Side-chain changes in a nanobody modelled against bacterial ribosomal protein bS20

The target is the bacterial small ribosomal subunit protein bS20.

Target sequence: MPNHKSAEKRERQNKIRNAVNTSNRTRLRSQIRSLRSVIAAGNASEAQTVLSQTVSIIDKAVQKGVLHRNTAARHKARLTVRVNAIAAK

Starting nanobody, numbered sequentially along the chain: QVQLVESVGGLVQPGDSLRLSCAASGPGSIAYIMAWFRQVPGKEREFVSHIDWDGNADYADSVEGRFTISRDSAKRTVYLQMNTLAPEDTAAYYCAAGNFLFGPLSRPSDYESWGQGTLVTVSS

Backbone model:
Amino acid sequence: MPNHKSAEKRERQNKIRNAVNTSNRTRLRSQIRSLRSVIAAGNASEAQTVLSQTVSIIDKAVQKGVLHRNTAARHKARLTVRVNAIAAK
Amino acid sequence: QVQLVESVGGLVQPGDSLRLSCAASGPGSIAYIMAWFRQVPGKEREFVSHIDWDGNADYADSVEGRFTISRDSAKRTVYLQMNTLAPEDTAAYYCAAGNFLFGPLSRPSDYESWGQGTLVTVSS
Repeated sequence: MPNHKSAEKRERQNKIRNAVNTSNRTRLRSQIRSLRSVIAAGNASEAQTVLSQTVSIIDKAVQKGVLHRNTAARHKARLTVRVNAIAAK
Repeated sequence: QVQLVESVGGLVQPGDSLRLSCAASGPGSIAYIMAWFRQVPGKEREFVSHIDWDGNADYADSVEGRFTISRDSAKRTVYLQMNTLAPEDTAAYYCAAGNFLFGPLSRPSDYESWGQGTLVTVSS
């Protein structure tokens, strides 16, 4: 039945597209996790560098439609407060 | 910025294996996506593989099943295990690093930092 094979191909393509979107979200979460690791280590200088990288990635996520701008603003604000807290010590 | 140092390549025979490594250093290097590219003289750099910081990997069709990329986050090092080498694999191999999050990450323009390259020769 040709229609079964066509539907199966479309389902495979949808799974590939969903995997790419999941990969993008996983990379964002992993980037944020790496920043939290640097914050926990207490290295203020490296935390500032990784924060700058993380802010850039969050902004790109909004530009690409992966993340809503309000969610992005909350992420950036929370992470910035944490980095500033270790610098203020 | 991030600095990348590749291991020494080599001269091997068809069917042999070779393992390359690339050590990353510098501020923020833990957060980068790492990749391998290769270049035959007179041609554009060709994507080989990339790996994210969680170990998720992707491969060019020409090397999938033969090459394996891995990383050791504690040593900030990425590896390329190359098995069943053929003369077509002869190239200068480059380590690359970048923080571009979106897309296939298979273009040289997706990466910010590059190693100096190491030659792998597979003789007949």

All structures and outcomes here are computational predictions, and none has been confirmed by experiment.

1. Changing G to E at position 28, in the nanobody's CDR1 loop, reduces predicted binding. Neither the starting design nor this variant is placed reliably on the target, so contacts cannot explain the difference. The starting design remains the current lead.

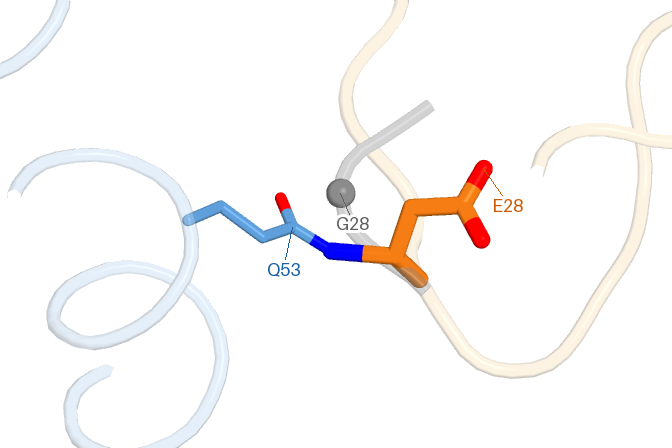
G to E at position 28 near target Q53, with the old binder laid onto the new pose, the old side chain gray, the new one orange and target residues blue. Only one of the repeated predictions is pictured each time, with dashes for its possible hydrogen bonds; the text goes by what most predictions agree on, which may be fewer bonds.

2. This variant combines P to I at position 27 in CDR1 with D to S at position 52 in CDR2, and comes out behind in the prediction. It removes a rigid proline and a negative charge, but the docking is too uncertain to show which matters.

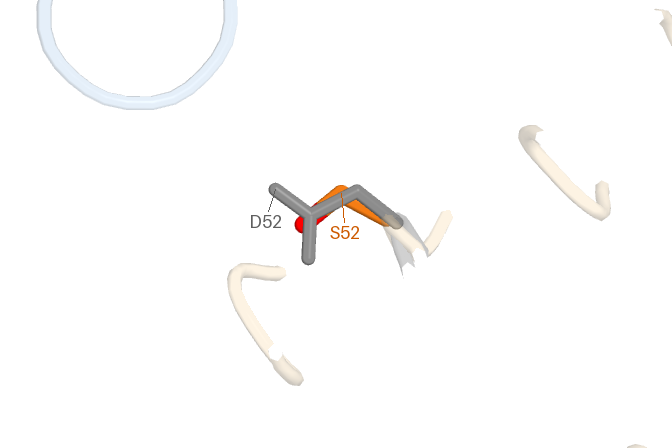
D to S at position 52, with the old binder laid onto the new pose and no target residue near enough to draw.

3. With N to H at position 99 and L to S at position 105, both in CDR3, predicted binding is reduced. The loop gains a ring and loses a hydrophobic side chain, with no dependable pose in which to judge either change.

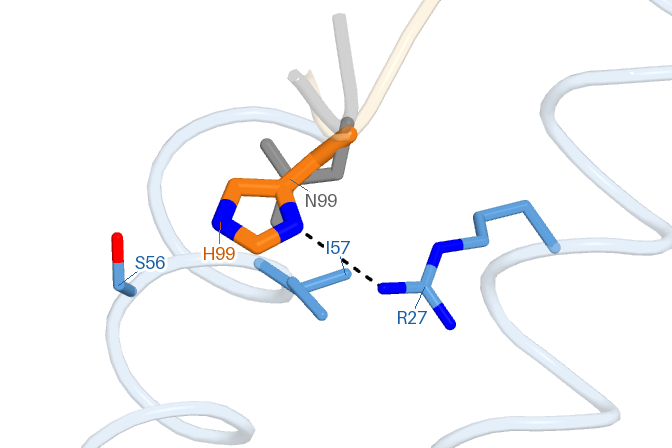
N to H at position 99 with target R27, S56 and I57, the old binder laid onto the new pose.

4. Pairing P to H at position 27 in CDR1 with W to N at position 53 in CDR2 leaves predicted binding essentially unchanged. The placement is still uncertain, and the two changes could be neutral or could offset each other. Neither is kept.

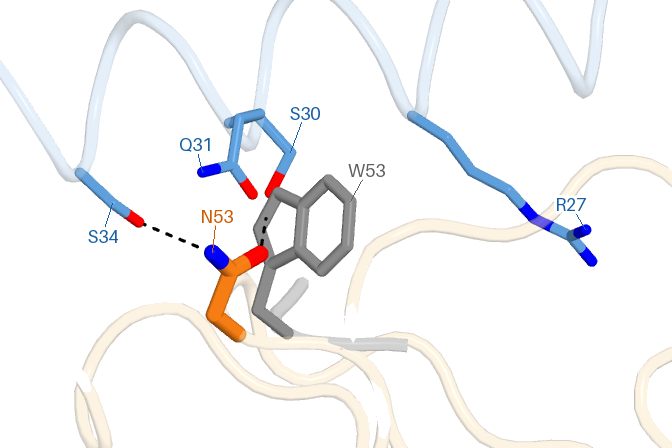
W to N at position 53 with target R27, S30, Q31 and S34.

5. A variant carrying H to W at position 50 in CDR2 and F to L at position 102 in CDR3 falls behind the current lead in the prediction. One side chain grows while the other loses its aromatic ring, and no reliable contacts distinguish their effects.

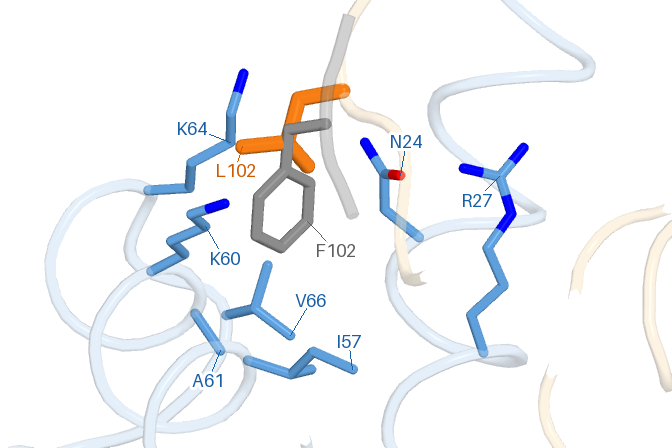
F to L at position 102 among target N24, R27, I57, K60, A61, K64 and V66.

6. Two CDR1 changes, P to R at position 27 and A to L at position 31, together reduce predicted binding. The added positive charge and hydrophobic bulk do not settle the nanobody on the target, and the cause of the loss is unresolved.

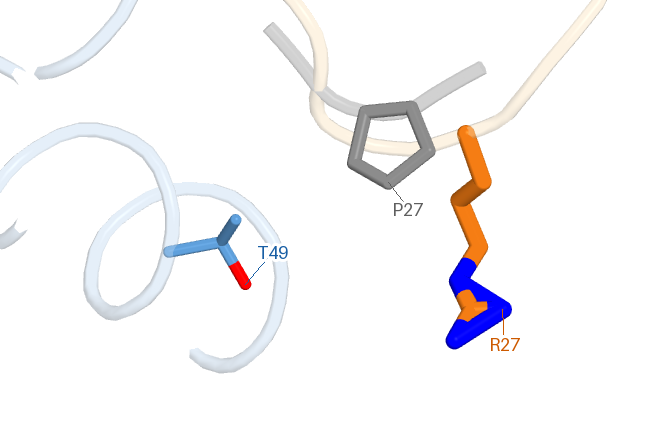
P to R at position 27 with target T49.

7. On its own, P to L at position 27 comes out behind in the prediction. Proline restricts the backbone, so leucine may loosen CDR1, although there is no trustworthy pose to support that inference.

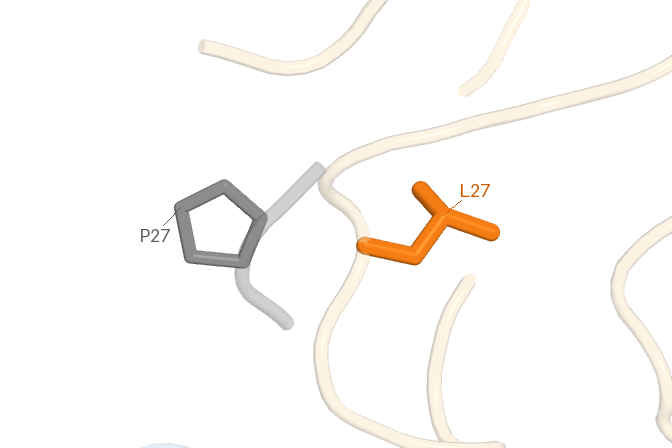
P to L at position 27, with the old binder laid onto the new pose and no target residue within drawing range.

8. Predicted binding is reduced by A to P at position 31 in CDR1 together with L to P at position 101 in CDR3. Each proline removes a backbone hydrogen-bond donor and limits loop shape, but the uncertain docking leaves any structural explanation open.

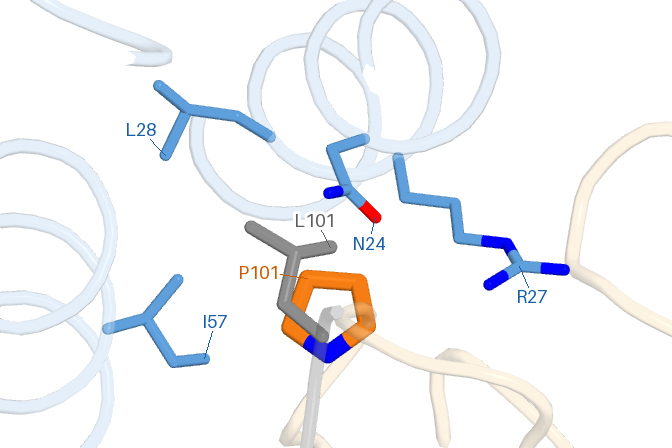
L to P at position 101 with target N24, R27, L28 and I57.

9. Changing A to V at position 31 makes no appreciable difference to predicted binding. Unlike the current lead, this variant has a defined pose, in which binder V31 rests against target S34 and V50. A small hydrophobic group appears to fit there, but the change is not carried forward.

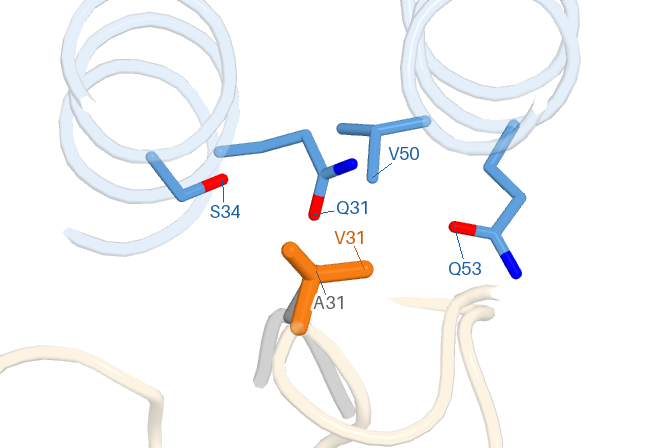
A to V at position 31 with target Q31, S34, V50 and Q53.

10. The combination of I to Y at position 33 in CDR1 and L to Q at position 101 in CDR3 reduces predicted binding. Both changes replace aliphatic side chains with more polar ones, and there are no dependable contacts to interpret. The starting design is still the current lead.

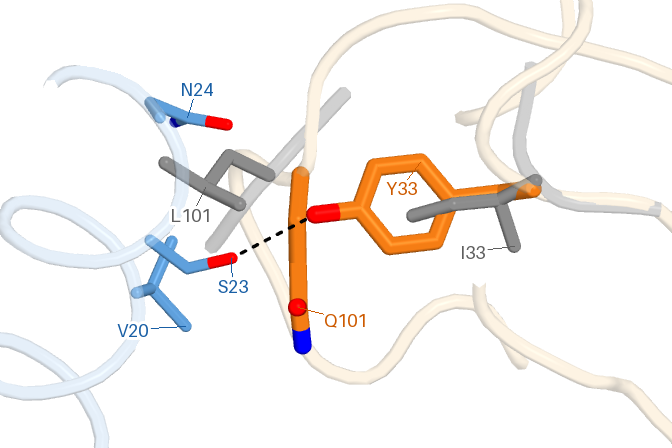
L to Q at position 101 and I to Y at position 33 with target V20, S23 and N24, the old binder laid onto the new pose.

11. With W to F at position 53 in CDR2, predicted binding is improved. The tryptophan design has no settled placement, whereas binder F53 lies against target R33, S34 and S37 and forms a backbone hydrogen bond with target S30. The smaller ring may sit more easily along this helix while still offering a flat packing surface. This variant becomes the current lead.

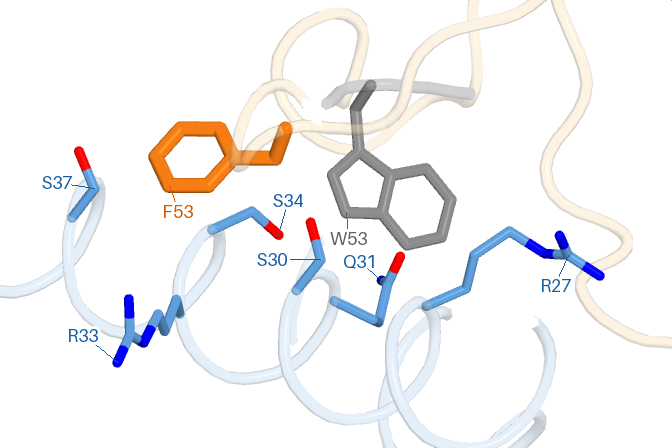
W to F at position 53 with target R27, S30, Q31, R33, S34 and S37.

12. Adjacent CDR3 changes, F to V at position 100 and L to D at position 101, put this variant far ahead in the prediction. Binder F100 only grazes target K60, whereas V100 nestles against target R27, Q31 and I57. Binder L101 packs against target R27 and I57; D101 instead lies against target K60 and forms a salt bridge with it, retaining the backbone hydrogen bond to R27. Nearby, binder F102 loses contact with target V66. Valine appears to take over the leucine's packing role while aspartate complements the lysine's charge, though neither change is tested alone. Both join F53 in the current lead.

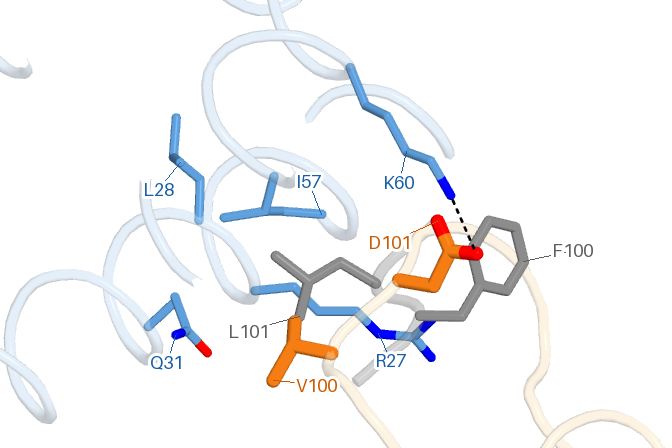
F to V at position 100 and L to D at position 101 with target R27, L28, Q31, I57 and K60.

13. Changing P to N at position 104 and L to K at position 105, both in CDR3, greatly reduces predicted binding. In the current lead, binder P104 brushes target R27 and L105 packs against it; the variant has no reliable placement. A lysine beside that arginine could be repelled, and losing proline could loosen the loop, but the two effects cannot be separated.

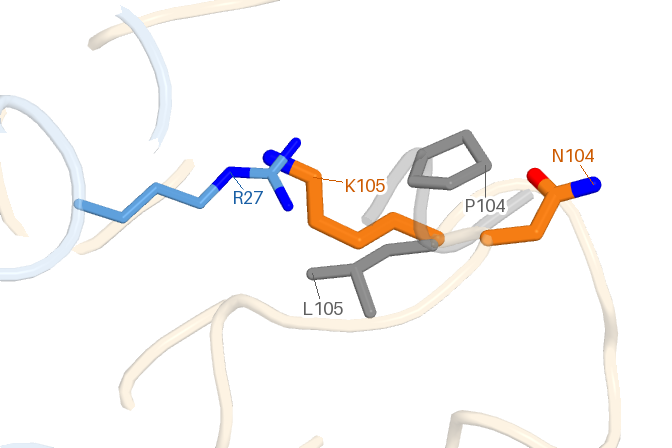
P to N at position 104 and L to K at position 105 with target R27, the variant laid onto the earlier pose.

14. The single change of L to D at position 105 comes out behind in the prediction. The leucine's contact with target R27 is lost, binder D105 finds no consistent partner, and the nanobody docks differently. Although aspartate could in principle pair with arginine, nonpolar packing against R27 seems more useful here.

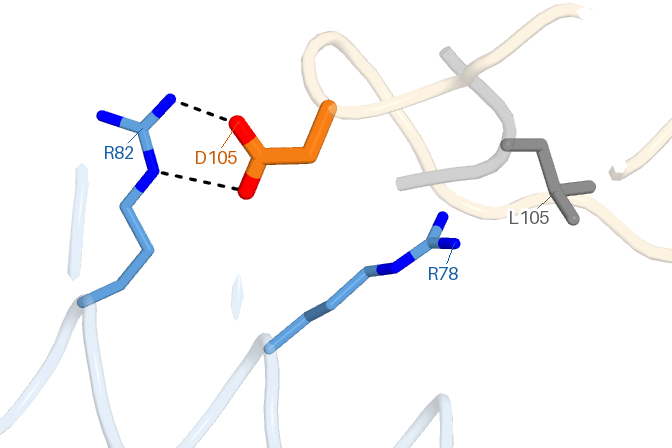
L to D at position 105 with target R78 and R82, the old binder laid onto the new pose.

15. When I to N at position 30 in CDR1 accompanies F to W at position 102 in CDR3, predicted binding is sharply reduced. Binder I30 makes only glancing contact with target S34, S37, V38, E46 and V50, while F102 sits among target N24, I57, K60, A61 and K64. The variant loses its defined pose, and either change could contribute.

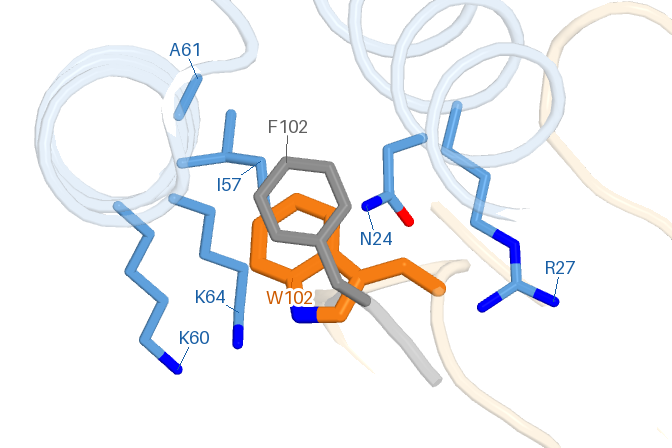
F to W at position 102 with target N24, R27, I57, K60, A61 and K64, the variant laid onto the earlier pose.

16. Made alone, F to W at position 102 falls far behind the current lead in the prediction. Binder W102 touches the same target residues as phenylalanine (N24, I57, K60, A61 and K64), so lost partners do not explain the result. The larger ring may fit this site poorly, which could also account for much of the loss in variant 15.

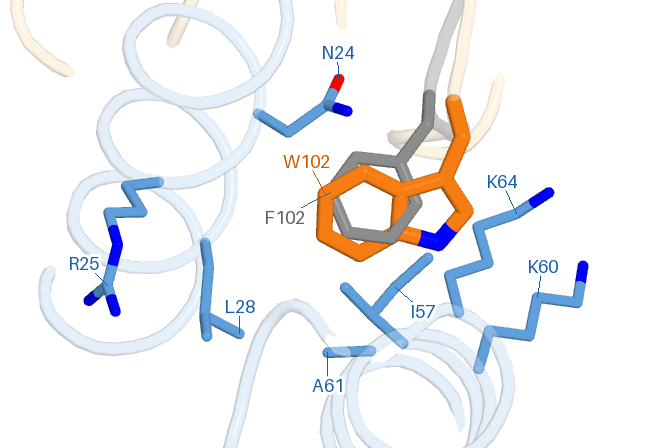
F to W at position 102 with target N24, R25, L28, I57, K60, A61 and K64.

17. With F to L at position 102, predicted binding is greatly reduced. The target partners are again the same and offer no explanation. Since both a larger aromatic and a smaller aliphatic side chain fare badly, the site probably favors the size and flat shape of phenylalanine. Variant 12 remains the current lead.

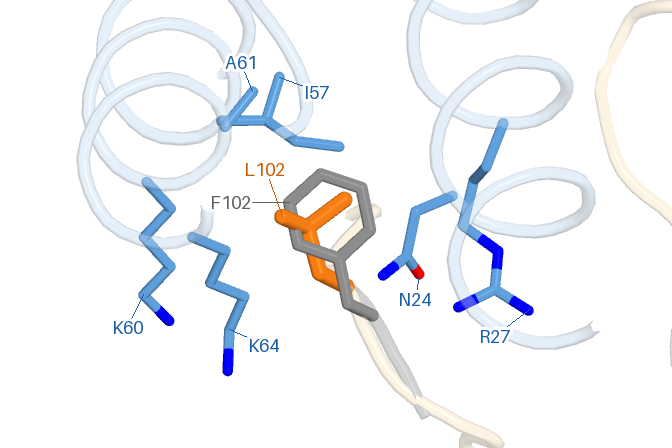
F to L at position 102 with target N24, R27, I57, K60, A61 and K64.

18. A variant with N to R at position 99 and G to N at position 103, both in CDR3, comes out ahead in the prediction. Binder N99 hydrogen-bonds to target Q53, which R99 only skims, and N103 keeps the glycine's backbone hydrogen bond to target R27. Binder D101 stops packing against target K60 but retains the salt bridge. These contacts do not explain the gain, and neither change can be credited separately. Both are kept.

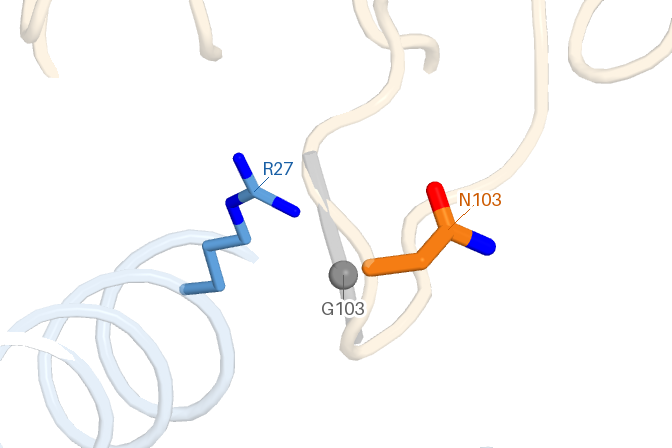
G to N at position 103 with target R27.

The best design overall is variant 18, which differs from the start by F53, R99, V100, D101 and N103. Its predicted binding is greatly improved over the starting nanobody, and its interface is modelled with moderate confidence.

Final sequence: QVQLVESVGGLVQPGDSLRLSCAASGPGSIAYIMAWFRQVPGKEREFVSHIDFDGNADYADSVEGRFTISRDSAKRTVYLQMNTLAPEDTAAYYCAAGRVDFNPLSRPSDYESWGQGTLVTVSS

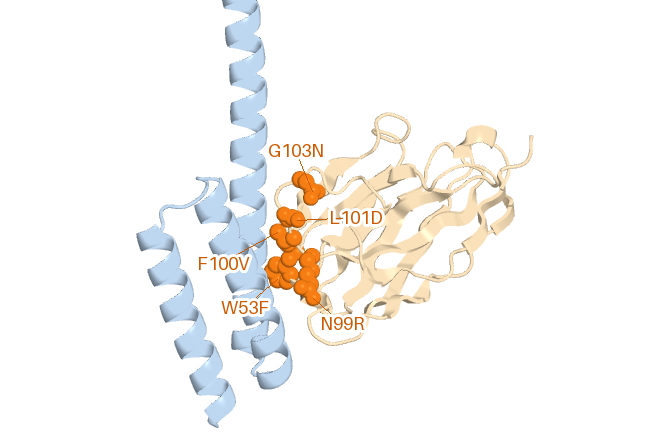
The whole final complex, with the target pale blue, the binder pale orange and side chains that differ from the start as orange spheres.

The predictions favor a binder that meets this helical, positively charged surface with closely fitted hydrophobic groups and well-placed acidic ones. In CDR3, that means a compact valine at position 100 against target R27, Q31 and I57, together with an aspartate at 101 facing target K60. It also means phenylalanine at 102 among target N24, I57, K60, A61 and K64, and leucine at 105 against target R27, which takes backbone hydrogen bonds from binder positions 101 and 103. Binder R99 and N103 are favored as a pair, for reasons that remain unclear.

In CDR2, the predictions prefer phenylalanine to tryptophan at position 53, along target R33, S34 and S37. Around it, binder D54 forms a salt bridge with target R33, D52 and D54 contact target S30, and N56 rests on target T26. Elsewhere, binder A31 meets target V50, while the backbone of binder G28 and the charge of framework R76 engage target E46. These supporting contacts appear in the final model, but most are not tested individually.

The changes to avoid, according to the predictions, are tryptophan or leucine at position 102 and a charged residue at 105, where aspartate falls behind alone and lysine does so alongside a second change. Acidic residues do not help everywhere on this basic target: they reduce predicted binding at positions 28 and 105, and appear useful where the loop holds them next to a positive partner.